Scientist: What surface does this nanobody cover on its target, a DUF4143 domain-containing protein from the Terrabacteria group?

The target sequence: MRNPQAMRLLMKKVAETVHNEASSTMLHGMLKGVGYKLSKDSVINYLAMAQEAYLIFSICNAVAKFVEREGNPRYYFTDNGLLNLFLTKREPVLLENALAIALYDAYGDALHYLKSSKNGIDVDFYVPDEGLAVQVAYSLSENSNPREVGNLIKLAHVDENTHRFVIVTKDEEGVIEKDGVNIEVLPAWKFLLELAADGSY

The starting nanobody: QVQLQESGGGLVQAGGSLRLSCAGSGRTLSDYVMAWFRQAPGKEREFVSSISSTGRITVYRDSVKGRFTIARDNAANAVYLQMNSLKPEDTAVYYCAARNVLLEEEYWGQGTQVTVSS

Co-folded model of the target and the binder:
């Protein structure tokens, strides 16, 4: 631990990027923007240290292009209590991070996000080895044409092996059937219990 | 690059059948999910059917399920759409597409007209 104030500020900036891609270049720029002098190489090293210390983890885009896959991770915190210290009042972000923790515990390195601007697809969590695609939507009922539904339908029409499509919400439950695709809508507590049961025997 | 050429369109009476073909060239289609889309005048292009690269998974738009059958022949580098019990509302330009979401590859054919008369 060479500079604990630099690590703390970097973690604050990482917390601000949850849900979004964050490169070492972008995080370096965010630190510089608040007047903190840390080299890009040091940012890379601190991110590696934070991951080795199990403070954060990352998932990569499932899109195979090397540069985009390797250079645009999404970071999540291993503990929602820690994330909440930086981002109070952001319940949708805390919901997504809770799902990320549970999915990472269940699937590890098989867990991805899937974002293809060319295809117009943005799916929060993608586990191709399990045939699973998951969207996180704090609430679906306020939108007559939710992007989460459209993204899963688009994926279903072009994906090879995904057979289970889920939207995890705060507390809504149901099923959406559209264009040959069945989408489960599950409240977070139910989906999290399902994941814990599968991983525990 | 993948090039796609549709054929088999034409004029048919309601209740009739047509078989559309999509021939690929440039590269094998075996790495792509193949799909048929259609577009009627003044409407948005809409999904009709898709088939996985191995042929094991098929998806159909609800309005064509049971009437249309998608198939592929990777050895012939081709995809087909058998359209039975055609209705006037099936009238559209039909497009073949080769798509791989993970590689961000998407190729389209020029389209073939299908007209169903009453």
């Amino acid at each position: 631990m060479r500079n604990p104030q630099a690590m703390r500020l970097l973690m604050k900036k990482v917390a601000e990027t949850v849900h979004n891609e964050a490169s070492s270049t972008m995080l370096h720029g965010m630190l510089k923007g608040v007047g903190y002098k840390l080299s890009k190489d040091s940012v890379i090293n601190y991110l590696a240290m934070a991951q080795e210390a199990y403070l954060i983890f990352s998932i990569c885009n499932a899109v195979a292009k090397f540069v985009e896959r390797e250079g645009n991770p999404r970071y999540y915190f291993t503990d929602n209590g820690l994330l909440n210290l930086f981002l109070t009042k952001r319940e949708p972000v805390l919901l997504e991070n809770a799902l990320a923790i549970a999915l990472y515990d269940a699937y590890g390195d098989a867990l991805h996000y899937l974002k293809s601007s060319k295809n117009g697809i943005d799916v929060d969590f993608y586990v191709p080895d399990e045939g699973l695609a998951v969207q996180v939507a704090y609430s679906l009922s306020e939108n007559s044409n939710p992007r989460e539904v459209g993204n899963l339908i688009k994926l279903a029409h072009v994906d090879e092996n995904t057979h289970r499509f889920v939207i995890v919400t705060k507390d809504e439950e149901g099923v959406i059937e559209k264009d040959g695709v069945n989408i489960e809508v599950l409240p977070a507590w139910k989906f999290l219990l399902e994941l814990a049961a599968d991983g525990s025997y | 690059q993948v090039q796609l050429q549709e054929s088999g369109g034409g004029l048919v009476q309601a209740g009739g059948s047509l078989r559309l073909s999509c021939a690929g060239s440039g590269r094998t289609l075996s790495d792509y999910v193949m799909a048929w889309f259609r577009q009627a005048p003044g409407k948005e292009r809409e999904f009709v059917s898709s088939i996985s690269s191995t042929g094991r998974i098929t998806v159909y738009r609800d309005s064509v399920k049971g009437r249309f059958t998608i198939a592929r022949d990777n050895a012939a580098n081709a995809v087909y759409l058998q359209m039975n019990s055609l209705k006037p509302e099936d009238t559209a330009v039909y497009y073949c597409a080769a798509r791989n979401v993970l590689l961000e590859e998407e190729y389209w054919g020029q389209g073939t007209q299908v007209t169903v008369s009453s």

Colleague: It covers a patch of helix, strands and loops that mixes hydrophobic and charged side chains. All structures and binding effects here are predicted by computation, not measured in a laboratory. Numbering runs sequentially along each chain, without an antibody scheme.

Scientist: What happens when the binder gets D31→T, R99→L and L102→K together?

Colleague: D31 in CDR1 grazes the target's E160. In CDR3, R99 rests on the target's V158, while L102 lies against A62 and shares a backbone hydrogen bond with A64. The predicted effect is strongly positive, making this variant the best design so far. T31 has no steady contact, L99 still covers V158, and K102 keeps only the backbone bond. The binder's D62 also gains hydrogen bonds with the target's D179, despite their like charges. Leucine may suit hydrophobic V158, and losing an acid near E160 may help, but this variant cannot separate the contributions.

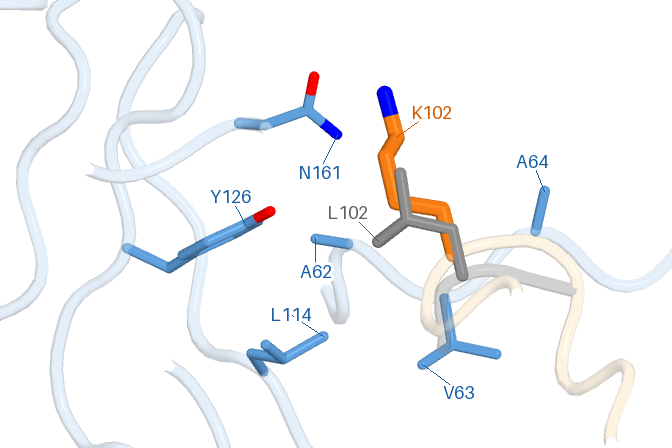
L102→K near the target's A62, A64 and Y126, with the old side chain gray, the new one orange and target residues blue. Throughout, dashed lines are the polar contacts of just the one model drawn; the text goes by what most predictions agree on, which may be fewer bonds.

Scientist: And S50→D, in CDR2?

Colleague: S50 hydrogen bonds to the backbone of the target's H157. The variant is predicted to bind much worse, and the model cannot place it reliably. Aspartate probably fits poorly because it brings extra bulk and a charge where a small hydroxyl meets the backbone.

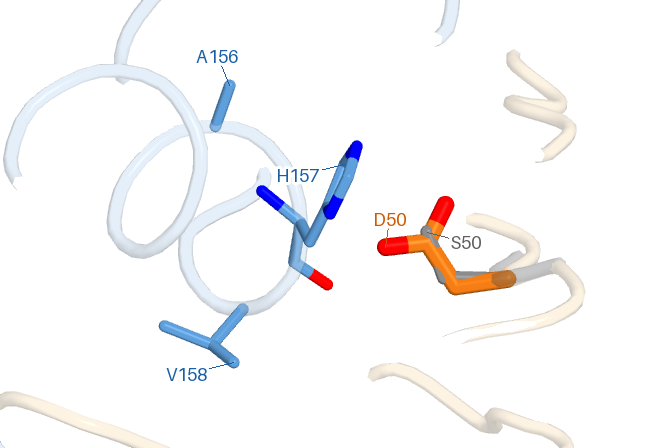
S50→D beside the target's A156, H157 and V158.

Scientist: What about L103→G in CDR3?

Colleague: L103 only brushes the target's A64. This variant comes out far behind in the prediction, with no dependable binding arrangement. So light a contact does not explain that, though glycine might leave the loop too flexible.

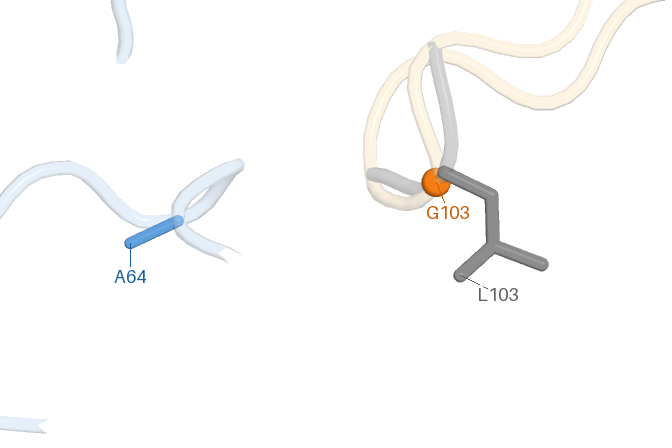
L103→G near the target's A64.

Scientist: How does L99→G fare?

Colleague: L99 sits against the target's V158. The mutation is predicted to be very harmful, and the complex becomes uncertain. Arginine and leucine both offer carbon atoms to cover V158, so having no side chain likely leaves a gap.

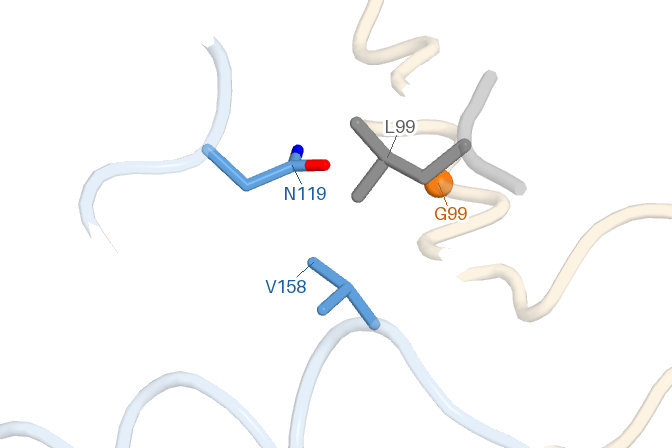
L99→G with the target's N119 and V158.

Scientist: Suppose V33→E, V59→P and E106→I come together.

Colleague: V33 in CDR1 contacts the target's V158 and E160, V59 in CDR2 rests on G180, and E106 in CDR3 skims K118 and N119. By the model, the variant is far less likely to bind, and its position on the target is unresolved. E33 could repel E160, proline could distort the backbone, and I106 removes an acid near a lysine. None can be singled out.

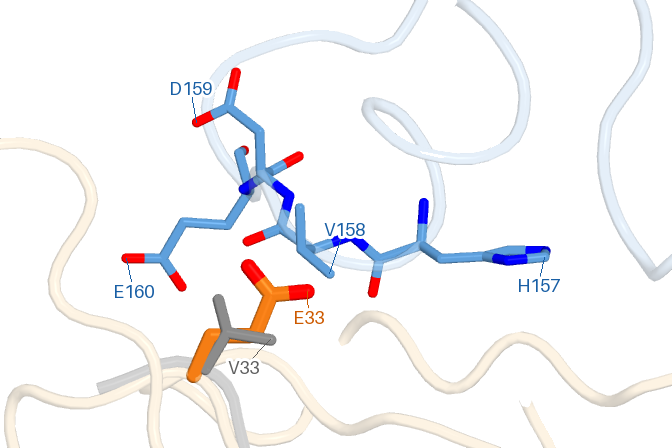
V33→E, overlaid on the earlier design's pose, near the target's V158 and E160.

Scientist: And S50→F with N100→Y and L103→I?

Colleague: S50 has its bond to the target's H157 backbone, N100 in CDR3 has no lasting target contact, and L103 lightly touches A64. The predicted effect is strongly negative, with no trustworthy placement. Phenylalanine loses the hydroxyl and may crowd the helix, but either CDR3 mutation could also contribute.

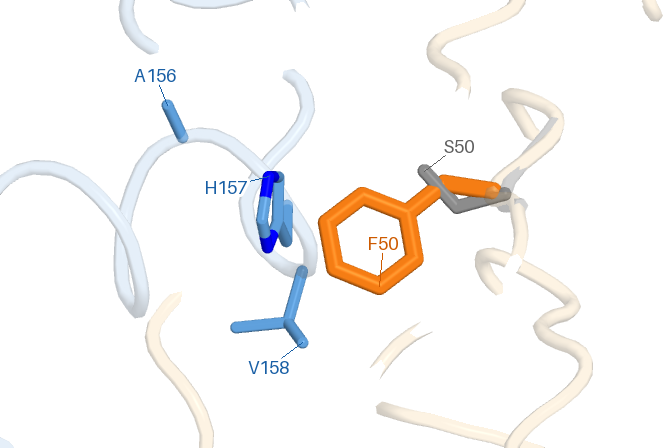
S50→F, overlaid on the earlier design's pose, beside the target's A156, H157 and V158.

Scientist: What does V33→N do by itself?

Colleague: V33 nestles against the target's V158 and E160. The variant falls far behind in the prediction, which settles on no clear complex. Asparagine is similar in size but polar, which suggests this spot needs a hydrophobic side chain.

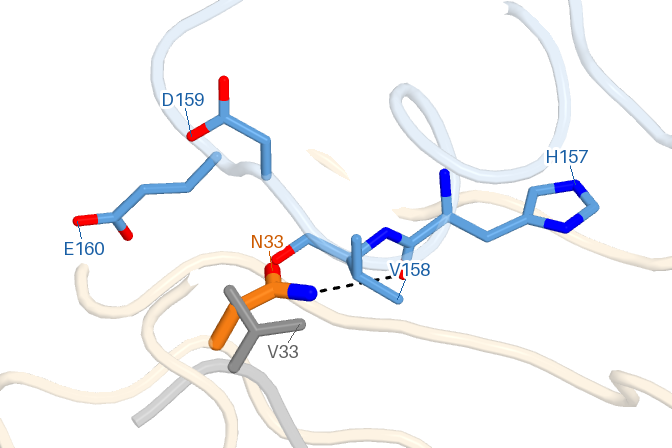
V33→N beside the target's H157, V158, D159 and E160.

Scientist: And E106→R?

Colleague: E106 is just within reach of the target's K118 and N119. The model rates this variant much less likely to bind and cannot position it with confidence. Reversing the charge next to K118 plausibly turns attraction into repulsion, which can act without close contact.

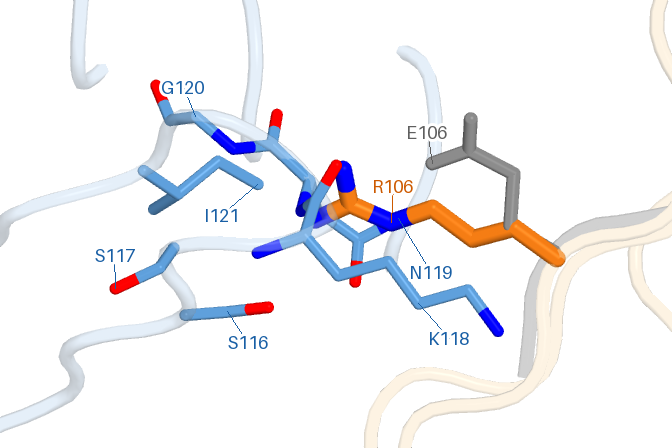
E106→R, overlaid on the earlier design's pose, near the target's S116, K118 and N119.

Scientist: What about K102→R?

Colleague: K102 holds the target's A64 through a backbone hydrogen bond. The mutation is predicted to be harmless but no real help, so lysine stays. R102 keeps that bond, adds one to the backbone of A62 and leans on Y126. Those gains may be offset by the cost of drawing a charged group out of water.

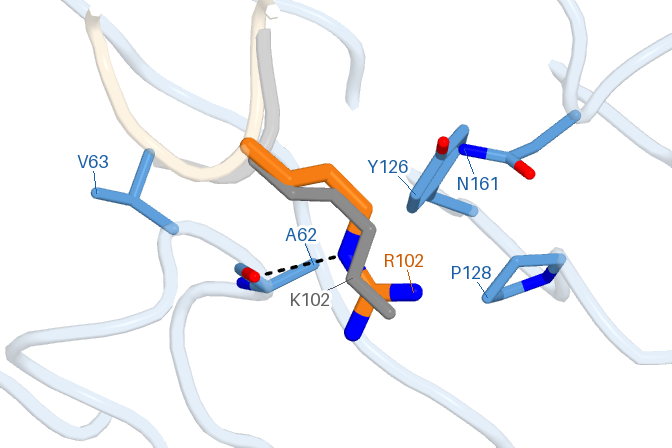
K102→R near the target's A62, V63 and Y126.

Scientist: And K102→L, the starting residue?

Colleague: Again, the lysine's only steady contact is its backbone bond to the target's A64. This variant is predicted to bind better and becomes the best design so far, keeping T31 and L99. L102 nestles against A62 and Y126, although the A64 bond is no longer seen. An uncharged side chain seems to suit that alanine and aromatic ring. This also suggests that the earlier gain came from D31→T, R99→L or both.

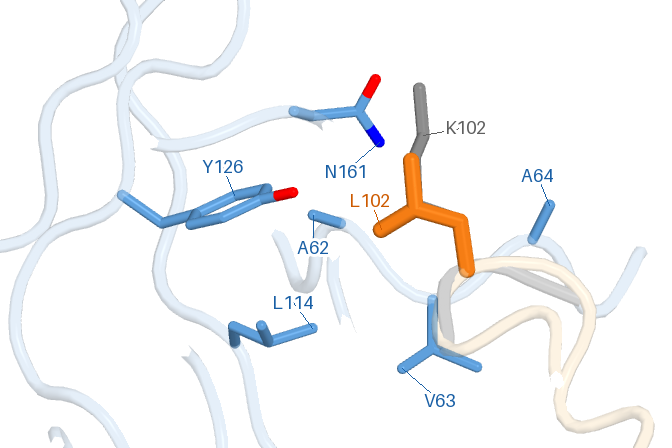
K102→L near the target's A62, A64, L114 and Y126.

Scientist: How about E106→Y?

Colleague: In the best design so far, E106 lies along the target's K118 and hydrogen bonds to N119. The predicted effect is heavily negative, leaving no reliable complex. Tyrosine and arginine both fare badly here, so the likely common cause is losing an acid that fits beside the lysine and accepts a hydrogen bond.

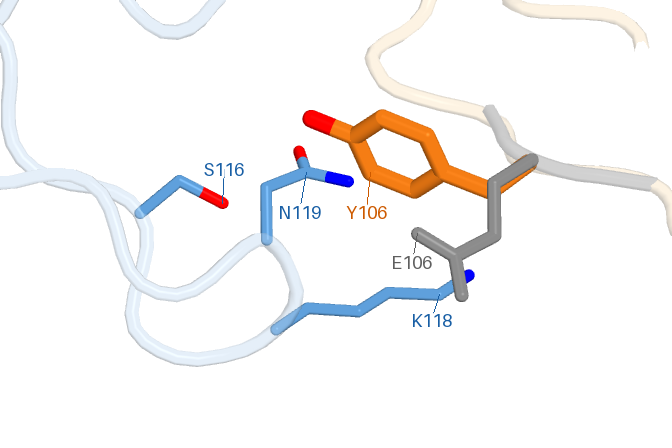
E106→Y, overlaid on the earlier design's pose, near the target's S116, K118 and N119.

Scientist: What does S52→E do in CDR2?

Colleague: S52 makes only glancing contact with the target's E160. The variant comes out about level in the prediction, and serine is retained. E52 puts a negative charge close to E160 with little apparent cost, perhaps because water screens the pair.

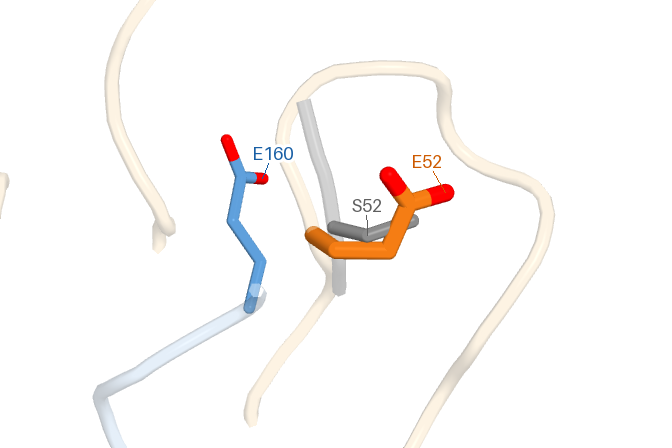
S52→E beside the target's E160.

Scientist: Take V33→G, L102→K and E104→G together.

Colleague: V33 touches the target's V158 and E160, and L102 touches A62 and Y126. E104 in CDR3 rests on V63 and S116, hydrogen bonds to S116, and bonds to K118 through its own backbone. The combination is predicted to be very harmful, with no convincing placement. Lysine at 102 is already the less favored choice, and the glycines probably strip away further contact, though their shares are unknown.

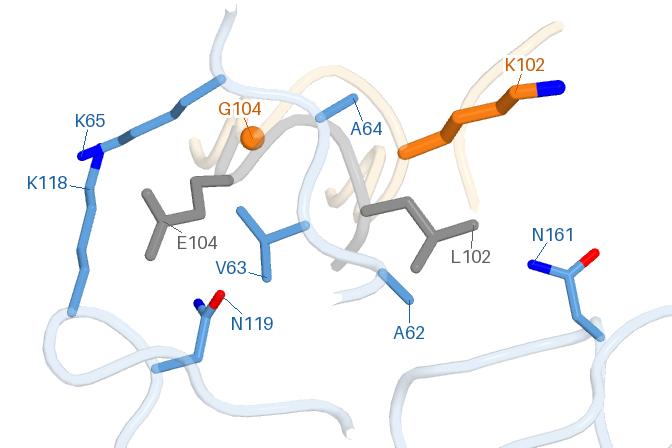
L102→K and E104→G, overlaid on the earlier design's pose, near the target's A62, V63 and K118.

Scientist: What about L102→W?

Colleague: L102 lies against the target's A62 and Y126. The variant is predicted to bind far worse. W102 keeps both contacts, reaches F66, L114 and D159, and hydrogen bonds to D159, while the binder's S52 settles against E160. However, the binder's V101 loses its contact with L114, and E104 loses its hydrogen bonds to S116 and K118. The large ring seems to win its own contacts by displacing the rest of CDR3.

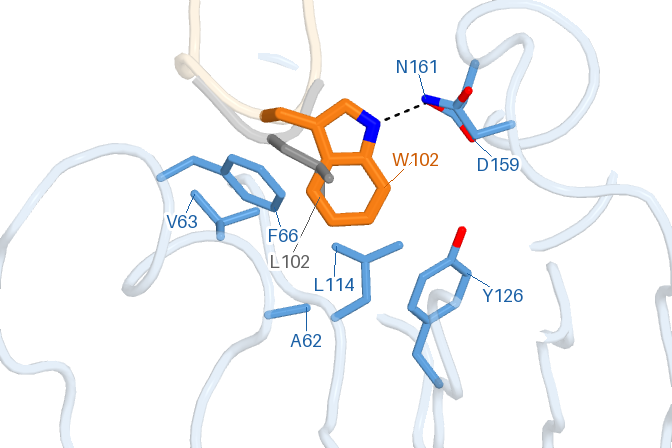
L102→W among the target's A62, F66, L114, Y126 and D159.

Scientist: And S50→V with L102→V and E104→L?

Colleague: S50 bonds to the target's H157 backbone, L102 covers A62 and Y126, and E104 touches V63 and bonds to S116 and K118. This variant lands well behind in the prediction, and how it would sit is unclear. V50 and L104 cannot form side-chain hydrogen bonds, and V102 may be too short, but any of these could be responsible.

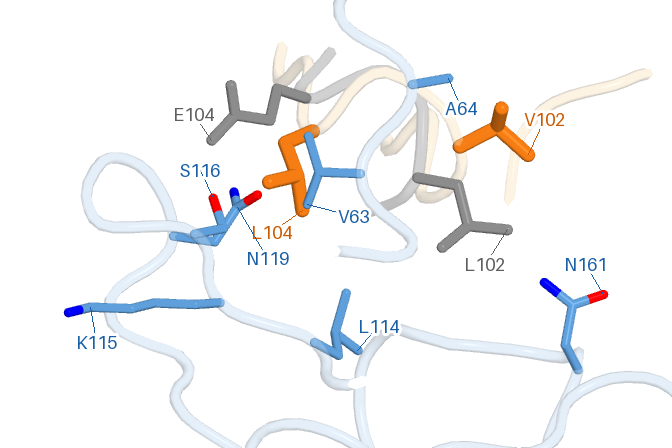
E104→L and L102→V, overlaid on the earlier design's pose, near the target's V63, L114 and S116.

Scientist: Which design is best overall?

Colleague: The one carrying D31→T and R99→L, with leucine restored at 102. It is predicted to bind far better than the start, and its modelled interface is confident.

Its sequence: QVQLQESGGGLVQAGGSLRLSCAGSGRTLSTYVMAWFRQAPGKEREFVSSISSTGRITVYRDSVKGRFTIARDNAANAVYLQMNSLKPEDTAVYYCAALNVLLEEEYWGQGTQVTVSS

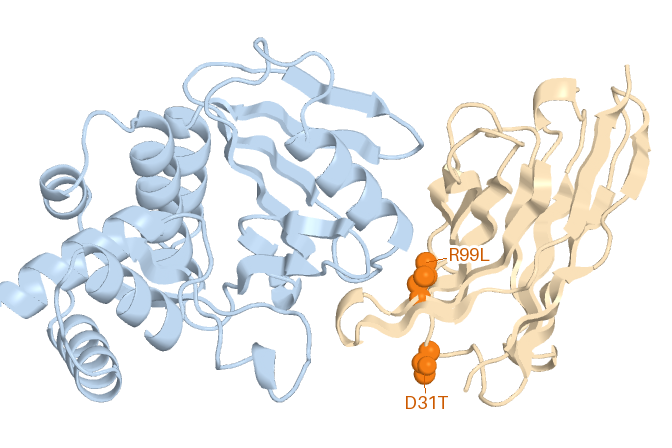
The final complex, with the target pale blue, the binder pale orange and side chains that differ from the start as orange spheres.

Scientist: So what does this target want from a binder?

Colleague: The predictions favor hydrophobic cover for the target's V158, supplied by the binder's V33, L99 and V101, and a medium-sized nonpolar side chain at 102 against A62 and Y126. They favor a small hydroxyl at 50 for the H157 backbone and glutamate at 106 beside K118 and N119. E104 bonds to S116 and K118, though it is never changed alone. The binder's F47 on H157, S53 on E160, and V59, Y60 and D62 along D179 and G180 complete the modelled interface, with their individual importance untested.

Position 52 appears to tolerate an acid. The predictions argue against asparagine at 33, aspartate at 50, glycine at 99 or 103, arginine or tyrosine at 106, and a side chain at 102 so bulky that its neighbors lose their contacts.